The starting design was a helical minibinder of 63 residues, set against a luciferase domain-containing protein from Streptomycetaceae. All structures and binding outcomes described here were predicted by computation, and none was measured.

Target sequence: MNAARRAMEQLQTWPDLTGAPASCGTGLALQVDQCEIVHFHDDRSADLHLTVLAIRHLAAELERSTAIRVLSSSPWVTVRLDCATDADVLLSLTSVALQAHSARSGTGSSPQPPCNLHRVTIRKGQGG

Starting design: MDILEFFKGFFDSKYLKIFLENLDKIKERLKKDNPKYAEDILELWKAILELLLELIKEEKERN

The two are predicted to dock like this:
Amino acid sequence: MNAARRAMEQLQTWPDLTGAPASCGTGLALQVDQCEIVHFHDDRSADLHLTVLAIRHLAAELERSTAIRVLSSSPWVTVRLDCATDADVLLSLTSVALQAHSARSGTGSSPQPPCNLHRVTIRKGQGG
Amino acid sequence: MDILEFFKGFFDSKYLKIFLENLDKIKERLKKDNPKYAEDILELWKAILELLLELIKEEKERN
């Protein structure tokens, strides 16, 4: 089974997460109370709304992972989903994202910051 | 008030419970399938747990 499909199916079993078309126009979003937490744009990666504070707290560990990309000033991280372990990492980070967002939920919230879909401008020189 | 109610609030965090259940499922897979990732991923999970506990504690203190 594809790792992104596996992650998406597992996350849809979690409380509070519901699926909707992603607000960026590409793919599926999983959201809590209209706050988008995860975007699946294709079957090889996901964008996770981890929050700036959580990224800052986890910065060293995120940088050591080859599957995770952190962009400057973005509250989203991009997780490459090549294997079951990558999917497990995404699930673990989603728990943090959900806990961080739960402290802010329950109001008619502001527009969400854009995901990383249109902010990935560098292609690795790996035949991509 | 009741000490049990205090700890119940801490353990009623659904996202901490989900994290712990997910971690339990995958630790054996990690050691077997991805030993070169194991150290980095275990450090990430430790940091995730610590952050979850801090966020839960802050939420409880605001109540």

The binder lay with its second and third helices against a largely helical surface. I48, L51 and L52 of its third helix covered a nonpolar patch formed by target L58, L93 and V96, while its second helix reached target W14, P15 and D16. Around this core were salt bridges from binder K14, R29 and D40 to target D16, D88 and R64, respectively. Each candidate was made from the template, meaning the best design up to that point.

The first candidate, carrying I18->L and I26->L in the second helix, was predicted to bind better than the starting design. L18 stayed against target W14 but left P15, and L26 added target T85 to its contact with D88. The hydrogen bond to target T85 passed from binder N34 to D33. Leucine suits a helix better than the beta-branched isoleucine, which may have helped at either site. This candidate became the template.

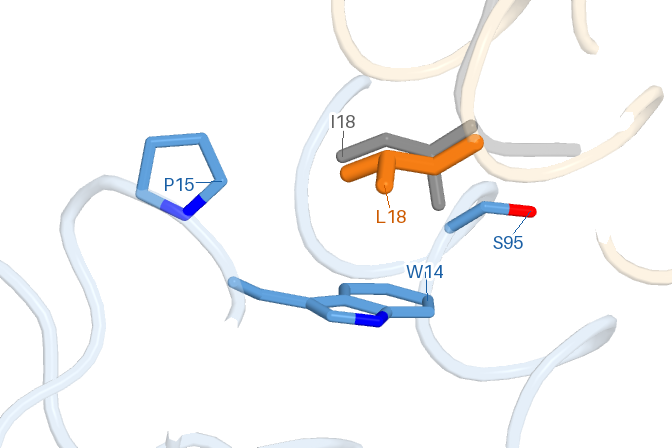
I18->L near target W14, P15 and S95, with the old side chain gray, the new one orange and target residues blue. Only one of the repeated predictions is pictured each time, with dashes for its possible hydrogen bonds; a bond that most other predictions lack is treated as absent in the text.

A candidate with F19->W and Y37->D was modelled as neither stronger nor weaker, so the template stood. The larger ring at binder position 19 reached target S95 as well as S92. In the third helix, aspartate gave up the tyrosine's packing on target T85 and hydrogen bond to D86, only grazing T66. Gains and losses may have cancelled.

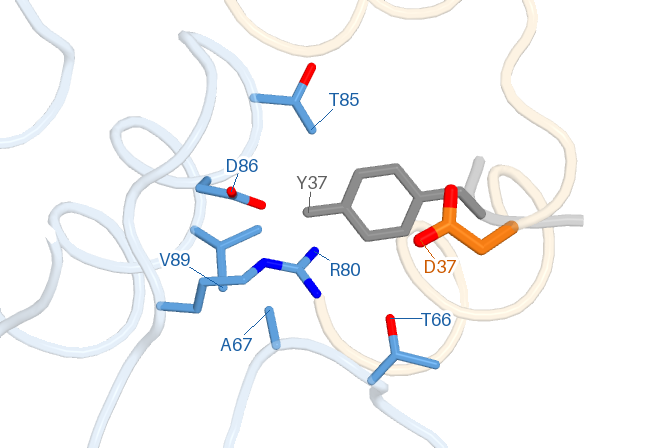
Y37->D with target T66, A67, T85 and D86.

For F19->W with E43->R, the affinity prediction was a decline. The tryptophan again covered target S92 and S95. Binder E43 had lain loosely beside target R64, and arginine there pressed one positive charge against another while binder D40 lost its packing on R64. Repulsion was a plausible cause.

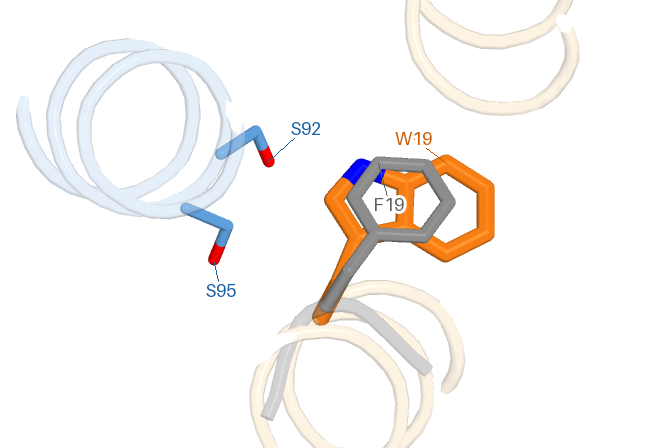
F19->W with target S92 and S95.

With I41->L and E43->K in the third helix, affinity was expected to decrease. Leucine barely reached target V89, against which the isoleucine had rested, and lysine again put a positive charge near target R64. Either looser packing or repulsion could have been responsible.

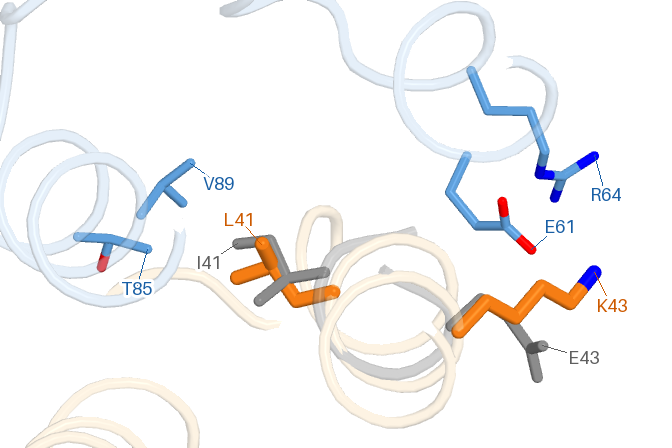
I41->L and E43->K with target E61, R64, T85 and V89.

Together, K14->E and L44->R severely undermined the predicted interaction. Binder K14 had paired with target D16, and L44 had leaned on target E61. The variant could not be placed with confidence, so its contacts were unknown. An acid facing D16 and a buried charge near the core were both possible liabilities.

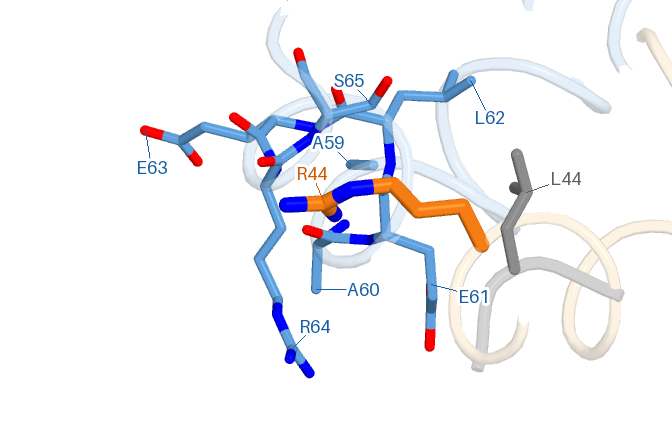
L44->R near target E61, L62 and R64, with the variant laid onto the earlier design's pose.

The candidate bearing Y15->S and D33->L was a worse predicted binder than the template. Binder Y15 had hydrogen-bonded to target D16 and lain against L98 and Q99, whereas the small serine engaged only Q99. In the loop, leucine could not replace the aspartate's hydrogen bond to target T85. Both sites thus lost a polar link.

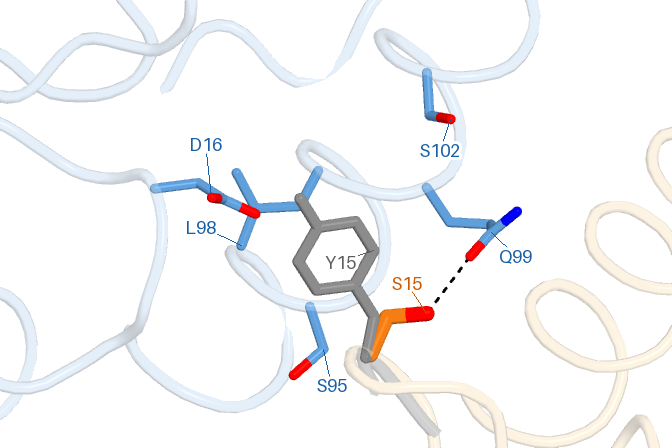
Y15->S with target D16, L98 and Q99.

E39->Y and E59->L, both in the third helix, gave a weaker binder in the model. Binder E39 had only brushed target R64, but E59 had hydrogen-bonded to target Q99, which a leucine side chain cannot do. Neither replacement found a lasting contact, making the missing bond the more evident explanation.

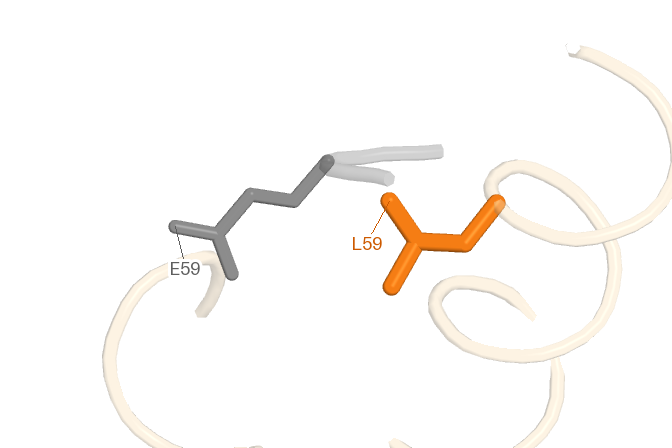
E59->L, with the old binder laid onto the new pose and no target residue close enough to be drawn.

Computed affinity declined with K36->R and W45->K. Binder position 36 had no stable partner before or after, and K45 kept the tryptophan's hydrogen bond and packing with target S92. Although binder D40 lost its packing on target R64, the contacts explained little. A flexible lysine may simply have filled the space less well than a rigid ring.

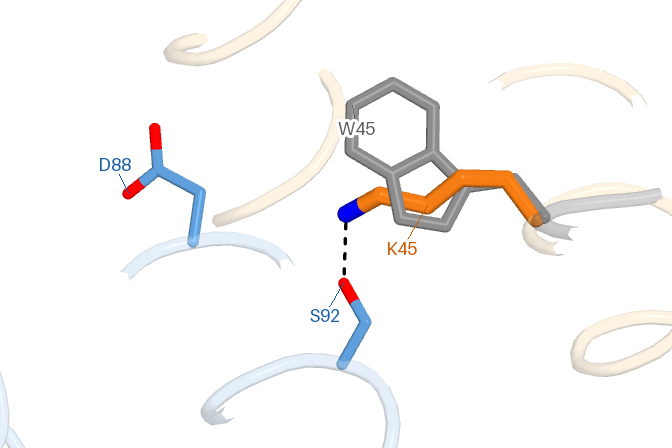
W45->K with target D88 and S92.

Given L18->A and E59->D, binding was predicted to weaken. Alanine still met target W14, though with less nonpolar surface to offer. Aspartate kept the charge at binder position 59 but lost the hydrogen bond to target Q99, apparently for want of reach.

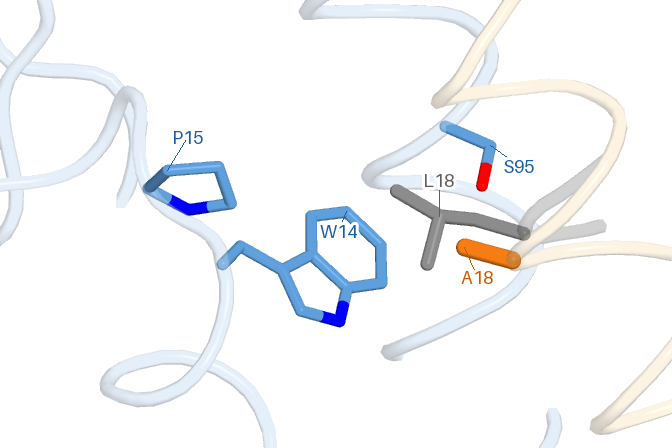
L18->A with target W14, P15 and S95.

The pairing of Y15->L with A47->R greatly weakened the modelled interaction. The binder shifted, L15 settled on target S92, and the links to target W14 and D16 disappeared. In the third helix, R47 added a salt bridge to target E61, which alanine had merely touched, and a hydrogen bond to the backbone of target H57. These favorable-looking additions evidently did not compensate for the losses.

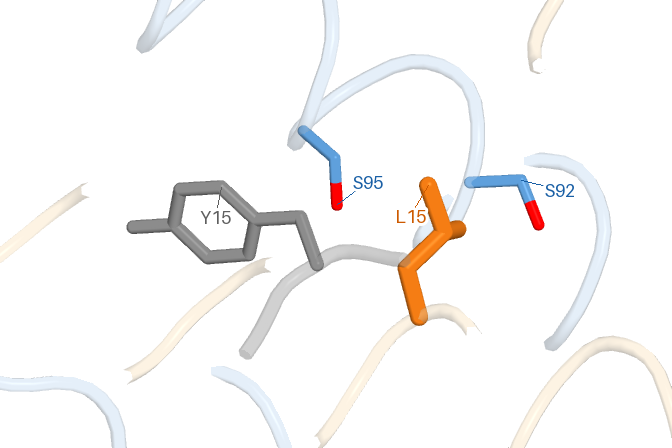
Y15->L with target S92 and S95, the old binder laid onto the new pose.

Y15->L combined with N22->T also made a far worse predicted binder. Here the leucine stayed on target L98 but had no hydroxyl for D16. Binder N22 had hydrogen-bonded to target S92 and the backbone of D88, and the shorter threonine retained only packing on D88. The second helix had probably lost too much polar anchoring.

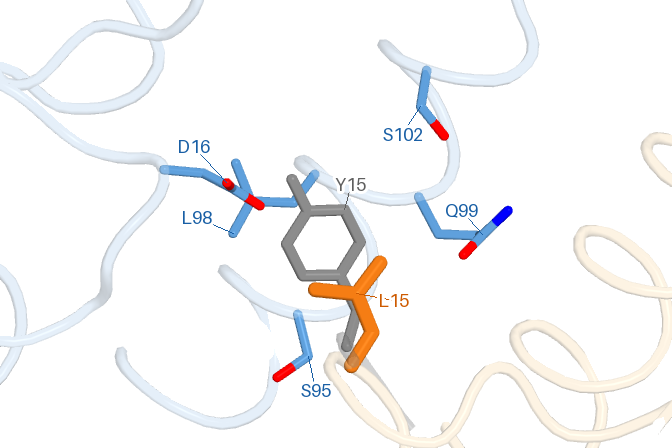
Y15->L with target D16, L98 and Q99.

Built with Y15->V and F19->Q, another candidate was computed to be weaker than the template. Neither new residue held on to the target, where the aromatic rings had covered L98, Q99 and S92. The pose moved, bringing binder F7 onto target S92 but breaking the contacts with target W14 and D16.

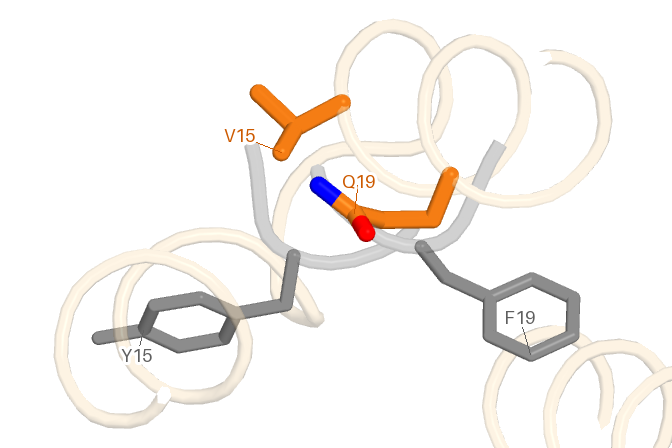
Y15->V and F19->Q, with the old binder laid onto the new pose and no target residue close enough to be drawn.

For F19->W with K60->V, predicted affinity fell. W19 once more spanned target S92 and S95, and binder position 60 had no steady partner with either side chain. The contacts did not account for the decline, but the extra reach of tryptophan had brought no net gain in any pairing.

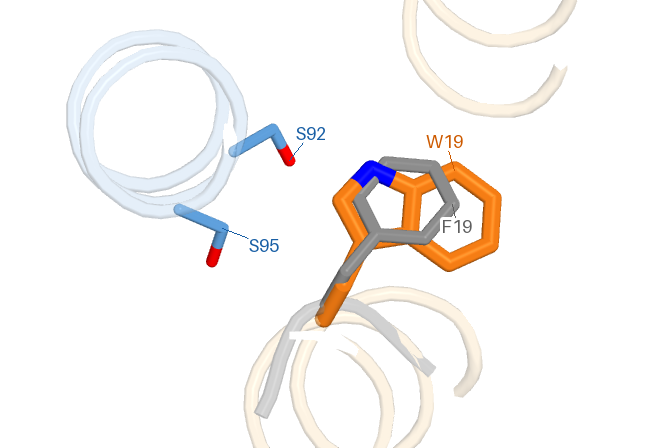
F19->W with target S92 and S95.

With Y15->K and K25->H, affinity was expected to stay about level, and the template was retained. The tyrosine's contacts vanished, as did binder K25's faint touch on target Q10. The binder moved away from target W14 and D16, placing its F7 on target S92 and S95 and its K8 on target T13. This alternative seating may have compensated, so Y15 was not indispensable in every pose.

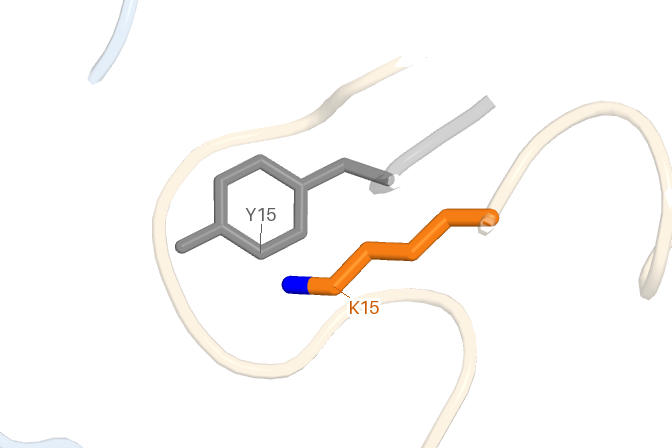
Y15->K, with the old binder laid onto the new pose and no target residue close enough to be drawn.

E59->Y and R62->P, near the end of the third helix, undermined the predicted interaction. The hydrogen bond from binder position 59 to target Q99 was lost again, along with R62's slight contact with target A103. Proline may also have frayed the helix.

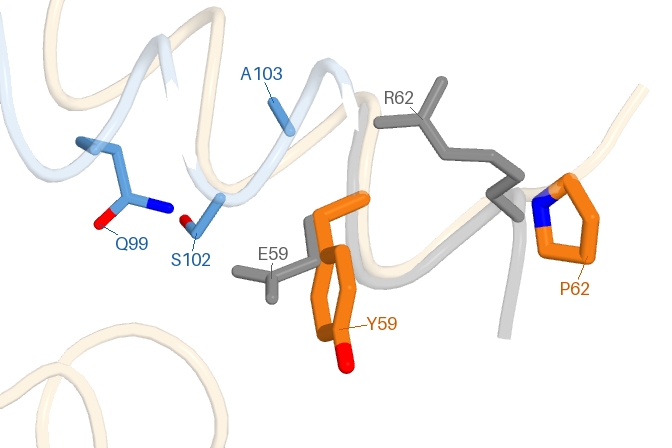
E59->Y and R62->P with target Q99, S102 and A103.

The candidate with A47->R and I48->M was predicted to be a better binder and became the template. R47 again bridged to target E61 and bonded to the backbone of H57, this time with binder Y15 in place. M48 occupied the isoleucine's site among target L58, S92, L93 and V96, and binder L44 gained packing on target L58 and L62. Charge pairing at the rim and a more pliable core side chain could both have contributed.

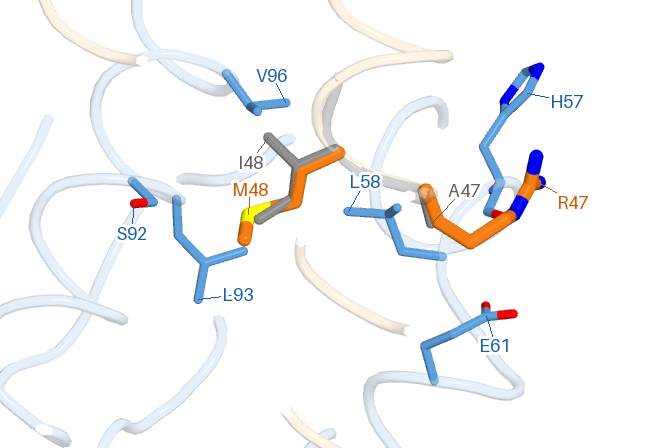
I48->M and A47->R with target H57, L58, E61, S92, L93 and V96.

R29->K and E54->R, made from this new template, left the binder neither stronger nor weaker in the model and were not kept. Lysine preserved the salt bridge to target D88, suggesting that either base could serve there. Binder position 54 only skimmed target H57 with either charge.

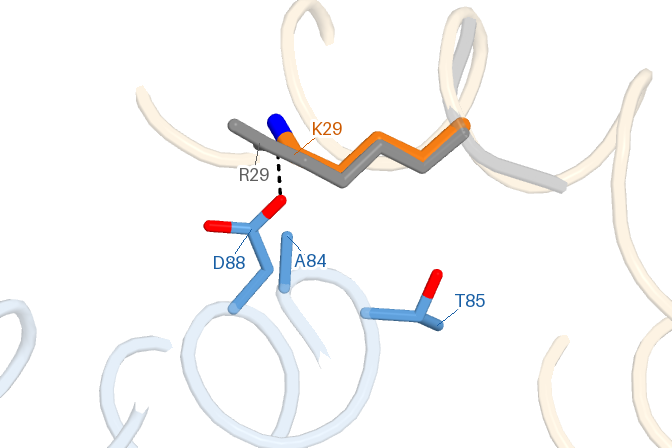
R29->K with target A84, T85 and D88.

S13->N and L55->M brought a predicted improvement, and both were carried forward. In the template, loop residue S13 no longer had a steady partner, whereas the longer asparagine hydrogen-bonded to target Q99. In the third helix, methionine kept the leucine's contacts with target Q99 and A100 and extended to V96. Added reach may have helped at either position.

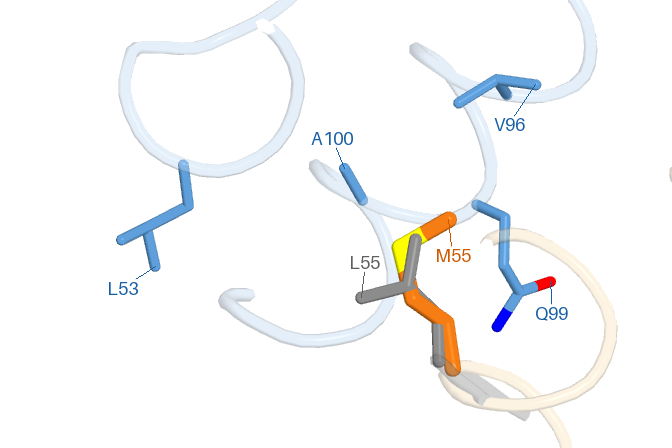
L55->M with target V96, Q99 and A100.

With L49->G and L52->I, affinity was expected to drop. Binder I52 rested on target S95 and V96 in place of the leucine's Q99. Binder position 49 had no regular contact in either form, but glycine may have destabilized the third helix.

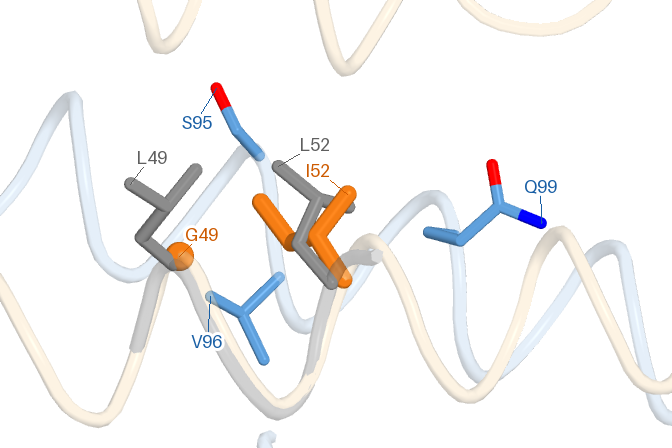
L52->I and L49->G with target S95, V96 and Q99.

The best design overall therefore carried S13->N, I18->L, I26->L, A47->R, I48->M and L55->M. It had a confidently modelled interface and was predicted to bind far better than the starting design.

Final design: MDILEFFKGFFDNKYLKLFLENLDKLKERLKKDNPKYAEDILELWKRMLELLLEMIKEEKERN

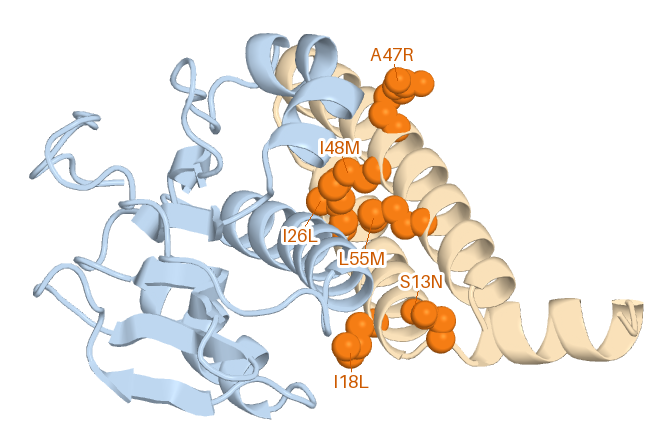
The whole final complex, with the target pale blue, the binder pale orange and side chains that differ from the start as orange spheres.

For this target, the predictions favored a nonpolar core from binder L44, M48, L51 and M55, spread over target L58, L62, L93, V96 and A100, with L18 against target W14. Around it they favored polar side chains long enough to meet their partners: binder N13 and E59 for target Q99, N22 for target D88 and S92, and D33 for target T85. The preferred design also matched charges, with binder K14, R47 and a base at position 29 facing target D16, E61 and D88, and binder D40 facing target R64. In this pose, tyrosine suited binder position 15, and phenylalanine sufficed at 19.

Because changes came in pairs, the warnings remained inferences. The predictions disfavored a positive charge at binder position 43 beside target R64, small or aliphatic replacements for Y15, loss of the glutamate at 59, and glycine or proline in the third helix.